# Designing a minibinder for the signal peptidase TraF

The target is the conjugative transfer signal peptidase TraF from Alphaproteobacteria.

Target sequence: MSTAVSPLLAAGLSLSLLAAAQIDRTPRLIWNASASVPVGLYVVRASNPPSLGNLVAVRLPKDLSSGMVERGYVSADTLLLKRIAAVSGMTVCRDGLDIAIGGTVVAQAVSADQQGRPLPSWTGCLTLASDEVFLLLAGVADSLDGRYFGPLSADTILGRAIPLWTFGGAEDA

Starting binder: MFELEKKGDRFYVYDINKDKYIESFSEDNPDEMFEKLKSYPKDEKLKEPFKIGMRMMFEILKELNQ

Predicted complex (target, then binder):
């Protein structure tokens, strides 16, 4: 018996290890109805540290989201899907409506929403600290992202959003 | 953005960005969900994908909570 394990014990241990891995890593499943990224089903998994280019689920701090709640865009605990466009050590700048990363303009903001209400703004250049990220969907002109609220703490990231099954999105207009 | 939450023997459809539960259904009768949500989404092209996606979410969560 010293080195041999019965087939039933081996099967039981294998199932227990698989169940523990499932419980330890239970993903959060969400359906994205917003067109800024493809519509469909995503799994959100913890991701540390944040990696440049990842699509992530982010919860906006309440003080940043309050104006957007007032306009009816989002709730106070808004969850967004955005890409990490800059990480620690990179420099992001906003000059007027131009958004630059590493000295290159990559996106542009607008000053007001479709109803003429002012959108949040920031100005100047910020070099990201070790706990900061800059979230930007550069190819999406109407994305509510870092062009309006600047860098955020990395602890606003719930995890990496991985598409399980997505459908057409914005190109289905 | 939508999630399903299991509370006892019921599942609740939660609209994350409106912070609001919009429907609930029995885990023994998930077809109830489709009847209650037949007006969602308004875009006809997305109705079948939404139905499939919500069913997939239900089946995964049911498996994980057993």
């Amino acid at each position: 018996m010293s080195t041999a394990v019965s087939p039933l014990l081996a099967a039981g241990l294998s199932l227990s290890l698989l169940a523990a891995a499932q419980i330890d890593r239970t993903p959060r499943l969400i359906w994205n109805a917003s067109a800024s990224v493809p519509v469909g089903l995503y799994v959100v998994r913890a991701s540390n540290p944040p990696s440049l280019g990842n699509l992530v689920a982010v919860r906006l701090p309440k003080d940043l989201s309050s104006g957007m709640v007032e306009r009816g865009y989002v709730s106070a605990d808004t969850l967004l899907l955005k890409r990490i466009a800059a990480v620690s050590g990179m420099t992001v700048c906003r000059d007027g409506l131009d958004i630059a990363i590493g000295g290159t303009v990559v996106a542009q903001a607008v000053s007001a929403d479709q109803q003429g209400r002012p959108l949040p703004s920031w100005t100047g250049c910020l070099t990201l600290a070790s706990d900061e990220v800059f979230l930007l969907l550069a190819g999406v002109a109407d994305s509510l992202d870092g062009r309006y609220f600047g860098p955020l703490s990395a602890d606003t990231i719930l995890g990496r959003a991985i598409p399980l099954w997505t459908f057409g999105g914005a190109e289905d207009a | 953005m939508f999630e399903l939450e299991k509370k006892g023997d019921r599942f609740y459809v939660y609209d994350i960005n409106k912070d609001k539960y919009i429907e609930s259904f029995s885990e023994d009768n998930p077809d109830e969900m489709f009847e209650k949500l037949k007006s969602y989404p308004k875009d006809e092209k997305l109705k079948e994908p939404f139905k499939i996606g919500m069913r997939m979410m239900f089946e995964i969560l049911k498996e994980l909570n057993q």

All structures and binding effects described here come from prediction rather than measurement.

## The binder's loops and second helix

Problem: What happens when the binder takes Ile16Asn and Met57Leu together?

Solution: Predicted binding is weaker. Ile16 lies against target Ile30 and Leu79, and Met57 against target Leu29, Ile30, Trp31 and Leu41. The candidate cannot be placed reliably, so disrupted hydrophobic packing is only an inference, and either change could be responsible.

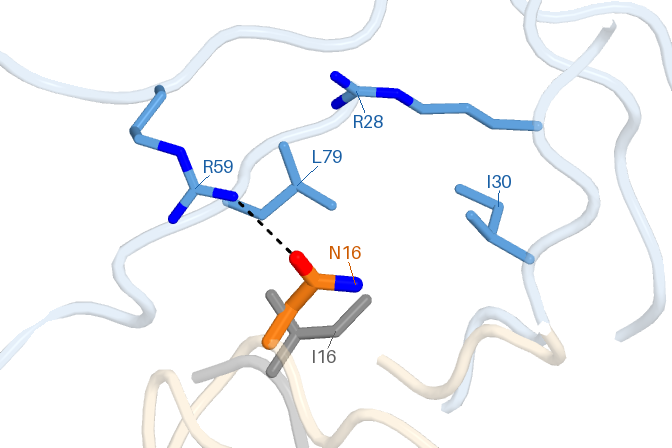
Ile16Asn near target Arg28, Ile30, Arg59 and Leu79, with the old side chain gray, the new one orange and target residues blue. The close-ups each come from a single predicted structure, whose polar contacts are dashed; a bond that most other predictions lack is treated as absent in the text.

Problem: How does Phe50Val, in the binder's second helix, fare?

Solution: It is expected to hurt. Phe50 rests on target Trp31, and with valine no dependable binding arrangement emerges. The smaller side chain probably cannot replace the ring's broad contact.

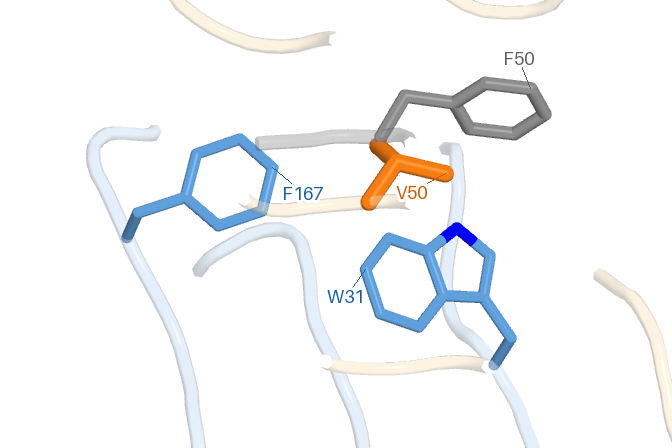
Phe50Val near target Trp31 and Phe167.

Problem: What do the binder loop changes Asn17Asp and Asn29Asp do?

Solution: Predicted affinity holds about level. Asn17 hydrogen-bonds to target Ser75 and the Leu79 backbone, while Asp17 keeps just one backbone bond to Ser75, suggesting the others are dispensable. Binder position 29 makes no lasting contact either way.

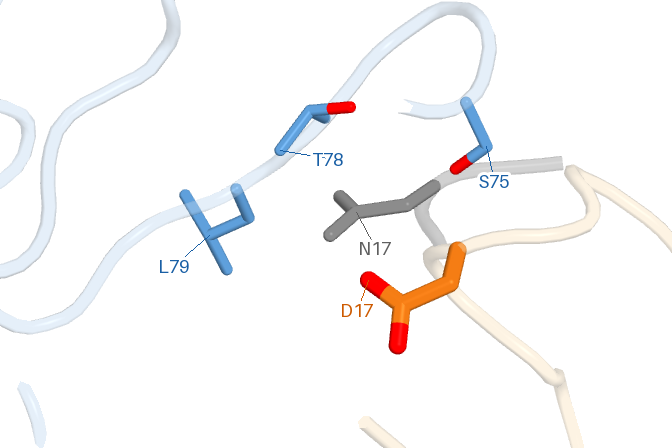
Asn17Asp near target Ser75, Thr78 and Leu79.

Problem: And Pro41Gln, in another binder loop?

Solution: Predicted affinity rises, and this candidate becomes the incumbent. Neither side chain steadily touches the target, but binder Leu46 gains contact with target Val39. Removing proline's backbone constraint may let the following helix settle differently.

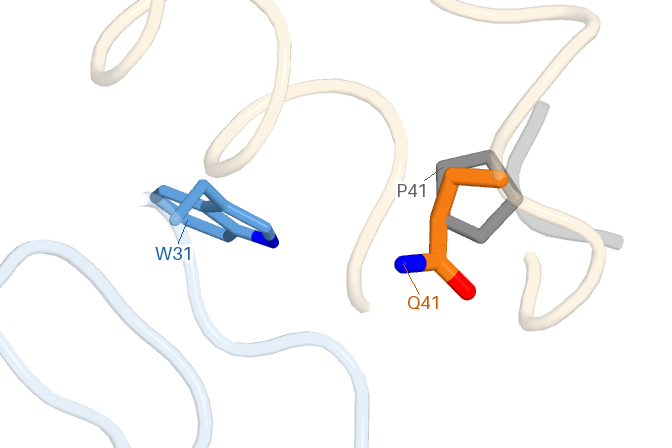
Pro41Gln with target Trp31.

Problem: What follows from adding Asp19Gly and Glu63Lys to the binder?

Solution: The pair is predicted to be helpful, and both changes join the incumbent. Neither old residue has a stable contact. Gly19 grazes target Ser75, while Lys63 stays unengaged. Binder Tyr14 gains a hydrogen bond to target Asp77, and binder Ile16 a backbone bond to Ser75. Asp19 sat near Asp77 in the starting design, so less charge repulsion is plausible, though neither change is tested alone.

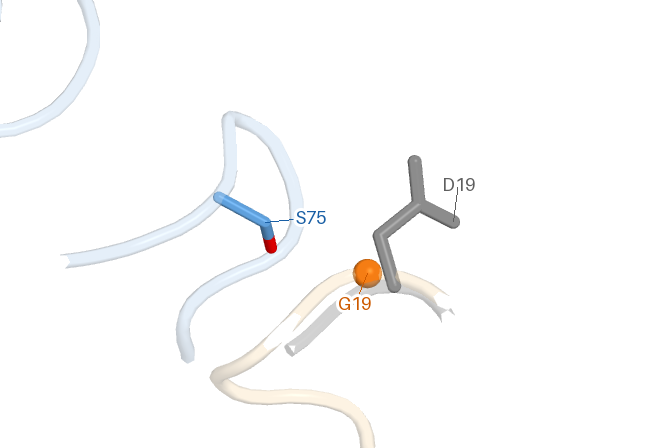
Asp19Gly beside target Ser75.

## The helix face and the neighbouring loop

Problem: What is the effect of shortening a helix residue with Leu61Val?

Solution: It is predicted to be harmless, with no gain either, so the incumbent stays. Binder Leu61 presses on target Leu29, which valine only brushes, and binder Leu46 loses target Phe167. Neither contact seems to need its full extent.

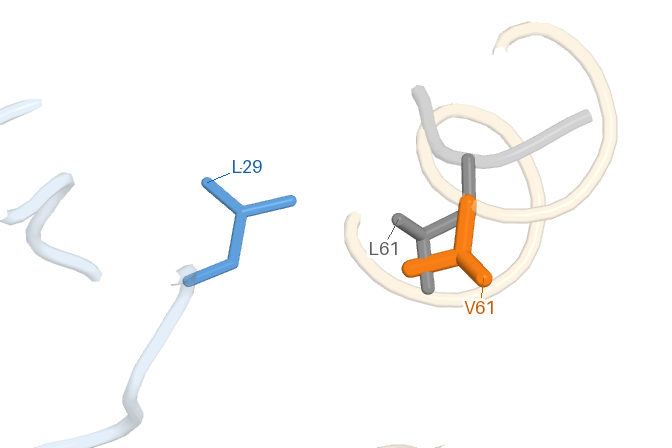
Leu61Val beside target Leu29.

Problem: How does the binder respond to Glu3Ile with Pro49Leu?

Solution: Predicted affinity falls sharply. Glu3, in the first strand, forms a salt bridge with target Arg28; Ile3 instead touches target Ile30. Position 49 trades target Trp31 for Trp165 while keeping Phe167. Binder Leu46 also loses Phe167, and Met57 loses Trp31. The missing charge pair is a likely contributor, but is not isolated.

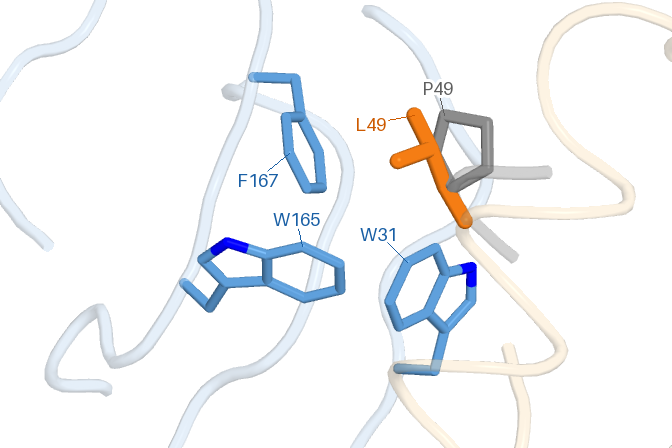
Pro49Leu among target Trp31, Trp165 and Phe167.

Problem: What about Ile16Phe with Pro49Asn?

Solution: Predicted binding is essentially unchanged. Binder Phe16 keeps the backbone bond to target Ser75 and packing on Leu79, but gives up Asp77 and Thr78. Binder Asn17 loses a Ser75 backbone bond. Asn49 makes the same trade of target Trp31 for Trp165 as Leu49, suggesting that this trade alone does not explain the previous result.

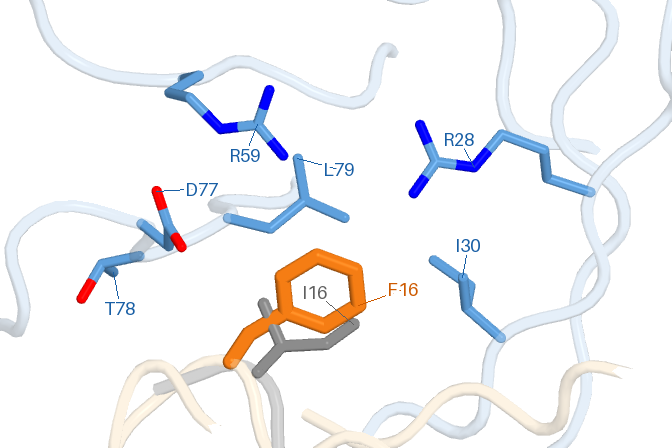
Ile16Phe near target Arg28, Ile30, Arg59, Asp77, Thr78 and Leu79.

Problem: Where do the binder helix changes Lys45Phe and Leu61Asp lead?

Solution: They are predicted to be harmful. Position 45 has no persistent contact before or after. Asp61 abandons target Leu29, and binder Met57 loses target Trp31. Since valine is tolerated at 61, a charge facing a hydrophobic surface may be the trouble, although Phe45 could contribute.

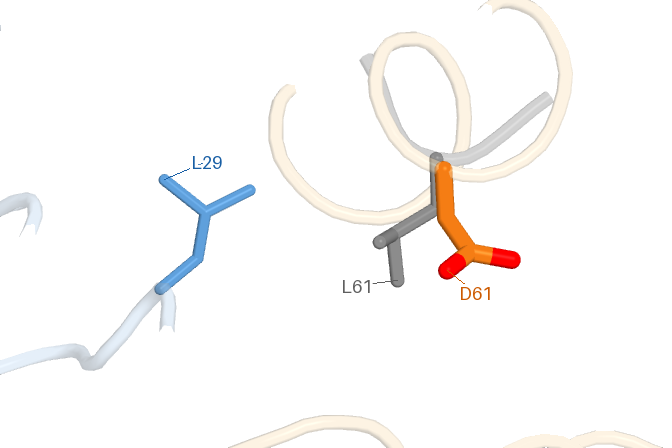
Leu61Asp beside target Leu29.

Problem: What does Gly19Tyr do in the binder's third strand?

Solution: Predicted affinity falls. Where glycine skims target Ser75, tyrosine leans on target Lys62 and Thr78. Binder Asn17 picks up target Asp77, but Tyr14 loses its hydrogen bond there, and Ile16 and Asn17 each lose a backbone bond to Ser75. The bulky ring appears to displace this network.

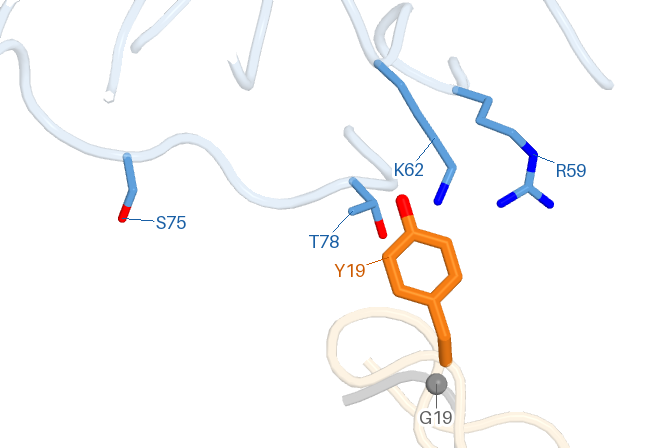
Gly19Tyr near target Arg59, Lys62, Ser75 and Thr78.

Problem: How do Pro49Trp and Met57Leu work together in the binder's helix?

Solution: Predicted binding is much weaker, and no trustworthy complex results. Pro49 sits against target Trp31 and Phe167, where tryptophan may be too large. Leucine may also fit poorly where flexible Met57 spans target Leu29, Ile30, Trp31 and Leu41. Both candidates containing Met57Leu lose ground, but neither isolates it.

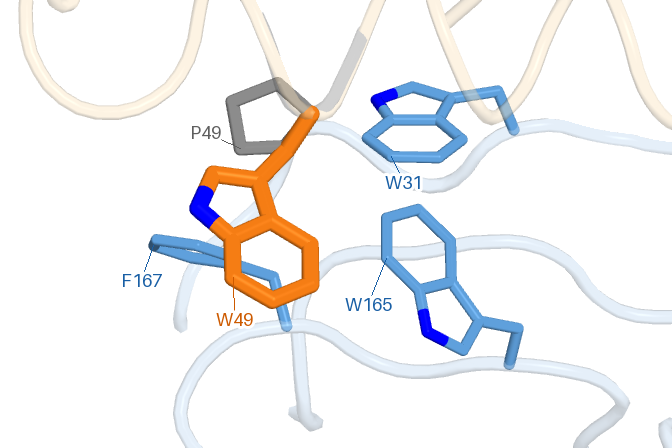
Pro49Trp, laid onto the incumbent's pose, near target Trp31, Trp165 and Phe167.

## The strands and the contacts flanking them

Problem: What comes of Phe2Tyr and Lys7Glu in the binder's first strand?

Solution: They are expected to make little difference. Tyr2, like phenylalanine, packs against target Trp31 and bonds to its backbone, as suits a conservative change. Position 7 remains without steady contact, and binder Leu46 loses target Phe167.

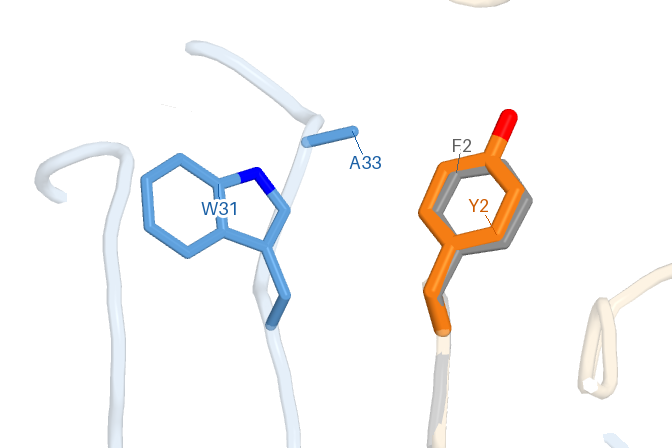
Phe2Tyr near target Trp31 and Ala33.

Problem: What if the binder carries Met1Ile and Leu46Trp?

Solution: The combination is expected to hurt. Ile1 keeps target Ile30 and Leu81 but swaps Asn32 for Leu79. Trp46 retains target Val39 and Phe167, and binder Leu64 gains target Leu18. These contacts offer no clear explanation.

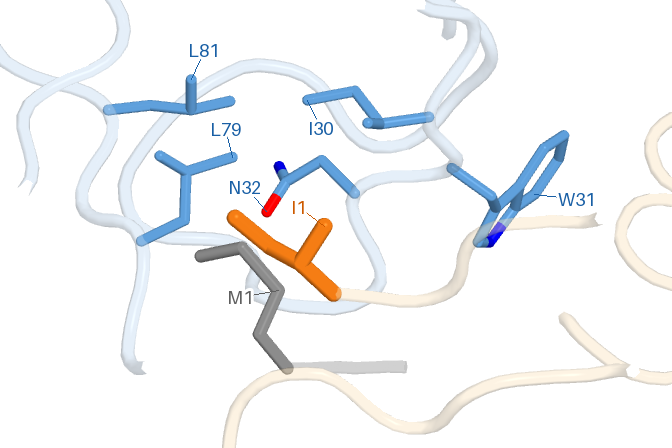
Met1Ile among target Ile30, Trp31, Asn32, Leu79 and Leu81.

Problem: How do the binder strand changes Leu4Glu and Tyr14Gln turn out?

Solution: Predicted affinity drops steeply, leaving the binding geometry uncertain. Leu4 only lightly meets target Leu29, while Tyr14 hydrogen-bonds to target Asp77. Glutamate may suit those nonpolar surroundings poorly, and glutamine may not reach the aspartate; their effects cannot be separated.

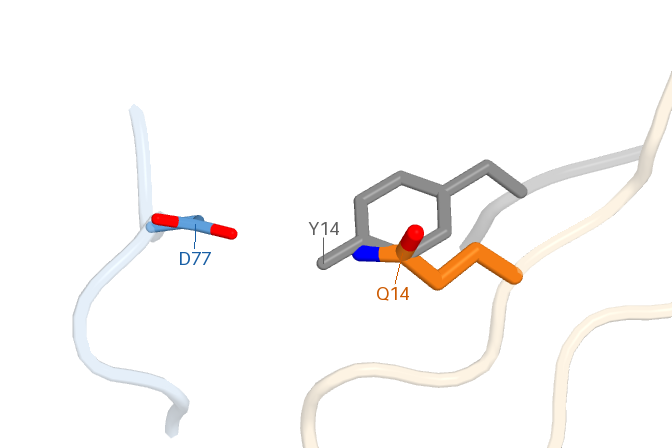
Tyr14Gln, laid onto the incumbent's pose, beside target Asp77.

Problem: What does the binder helix change Leu46Phe do alone?

Solution: It is predicted to be neutral. Phenylalanine covers target Val39 and Phe167 as leucine does. Binder Gln41 gains target Ala33, while Asn17 loses a backbone bond to target Ser75. The site apparently accepts a ring without rewarding it.

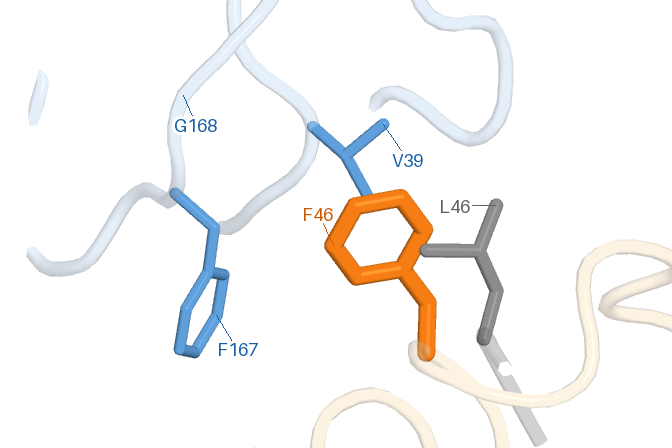
Leu46Phe near target Val39, Phe167 and Gly168.

Problem: What results from Phe2Gln with Ile16Tyr in the binder?

Solution: Predicted binding is stronger, making this the new incumbent. Gln2 stops packing on target Trp31 but keeps the backbone bond. Tyr16 retains target Ser75 and Leu79, releases Asp77 and Thr78, and hydrogen-bonds to Arg28. Binder Leu4 gains a backbone bond to target Leu29, Tyr14 packs on target Asp77, and Leu64 reaches target Pro27. Meanwhile, binder Met57 loses target Ile30 and Trp31, and Asn17 loses one Ser75 bond. Tyrosine's hydroxyl, absent from Phe16, may explain the gain, but neither change is isolated.

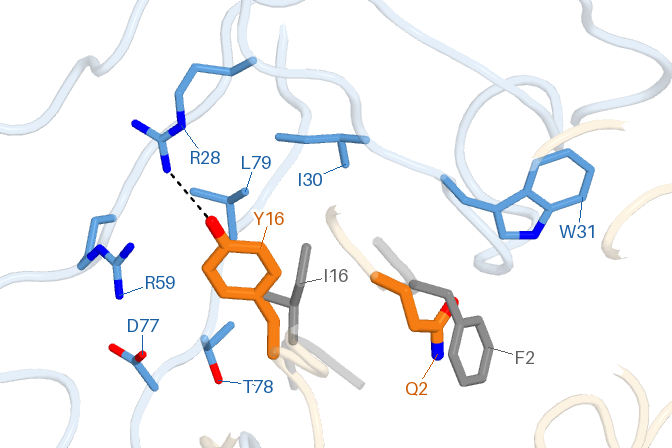
Ile16Tyr and Phe2Gln near target Arg28, Ile30, Trp31, Arg59, Asp77, Thr78 and Leu79.

## The whole interface

The best design carries Phe2Gln, Ile16Tyr, Asp19Gly, Pro41Gln and Glu63Lys. Its interface is confidently modelled, and its predicted binding is far stronger than the starting binder's.

Final binder: MQELEKKGDRFYVYDYNKGKYIESFSEDNPDEMFEKLKSYQKDEKLKEPFKIGMRMMFEILKKLNQ

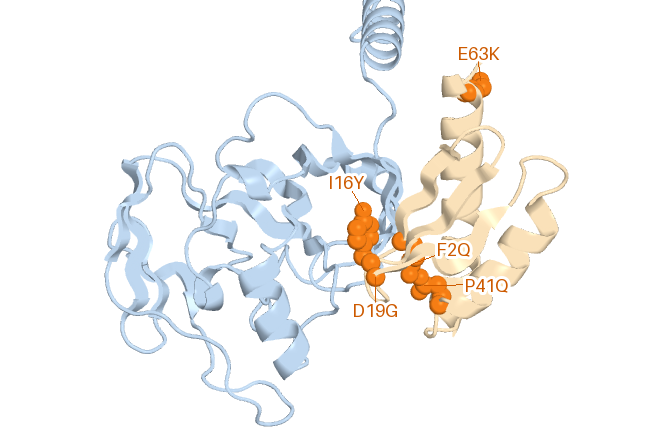
The final complex, with the target pale blue, the binder pale orange and side chains that differ from the start as orange spheres.

The predictions favor a binder strand pairing with target Leu29 and Trp31 through the backbone at positions 4 and 2. Around it, they favor binder Glu3 and Tyr16 facing target Arg28, Tyr14 facing target Asp77, and a small residue at 19 near target Ser75.

They also favor hydrophobic cover: binder Met1 on target Ile30, Leu79 and Leu81, Phe50 on Trp31, and Ile52, Met56, Met57, Ile60 and Leu61 across target Trp165, Leu41 and Leu29. Leucine or phenylalanine serves at binder position 46, and glutamine is preferred over proline at 41.

The clearest things to avoid are valine at binder position 50 and tyrosine at 19. Paired changes also caution, less directly, against losing Glu3, Tyr14 or Met57, placing acids at 4 or 61, and putting asparagine at 16 or tryptophan at 49.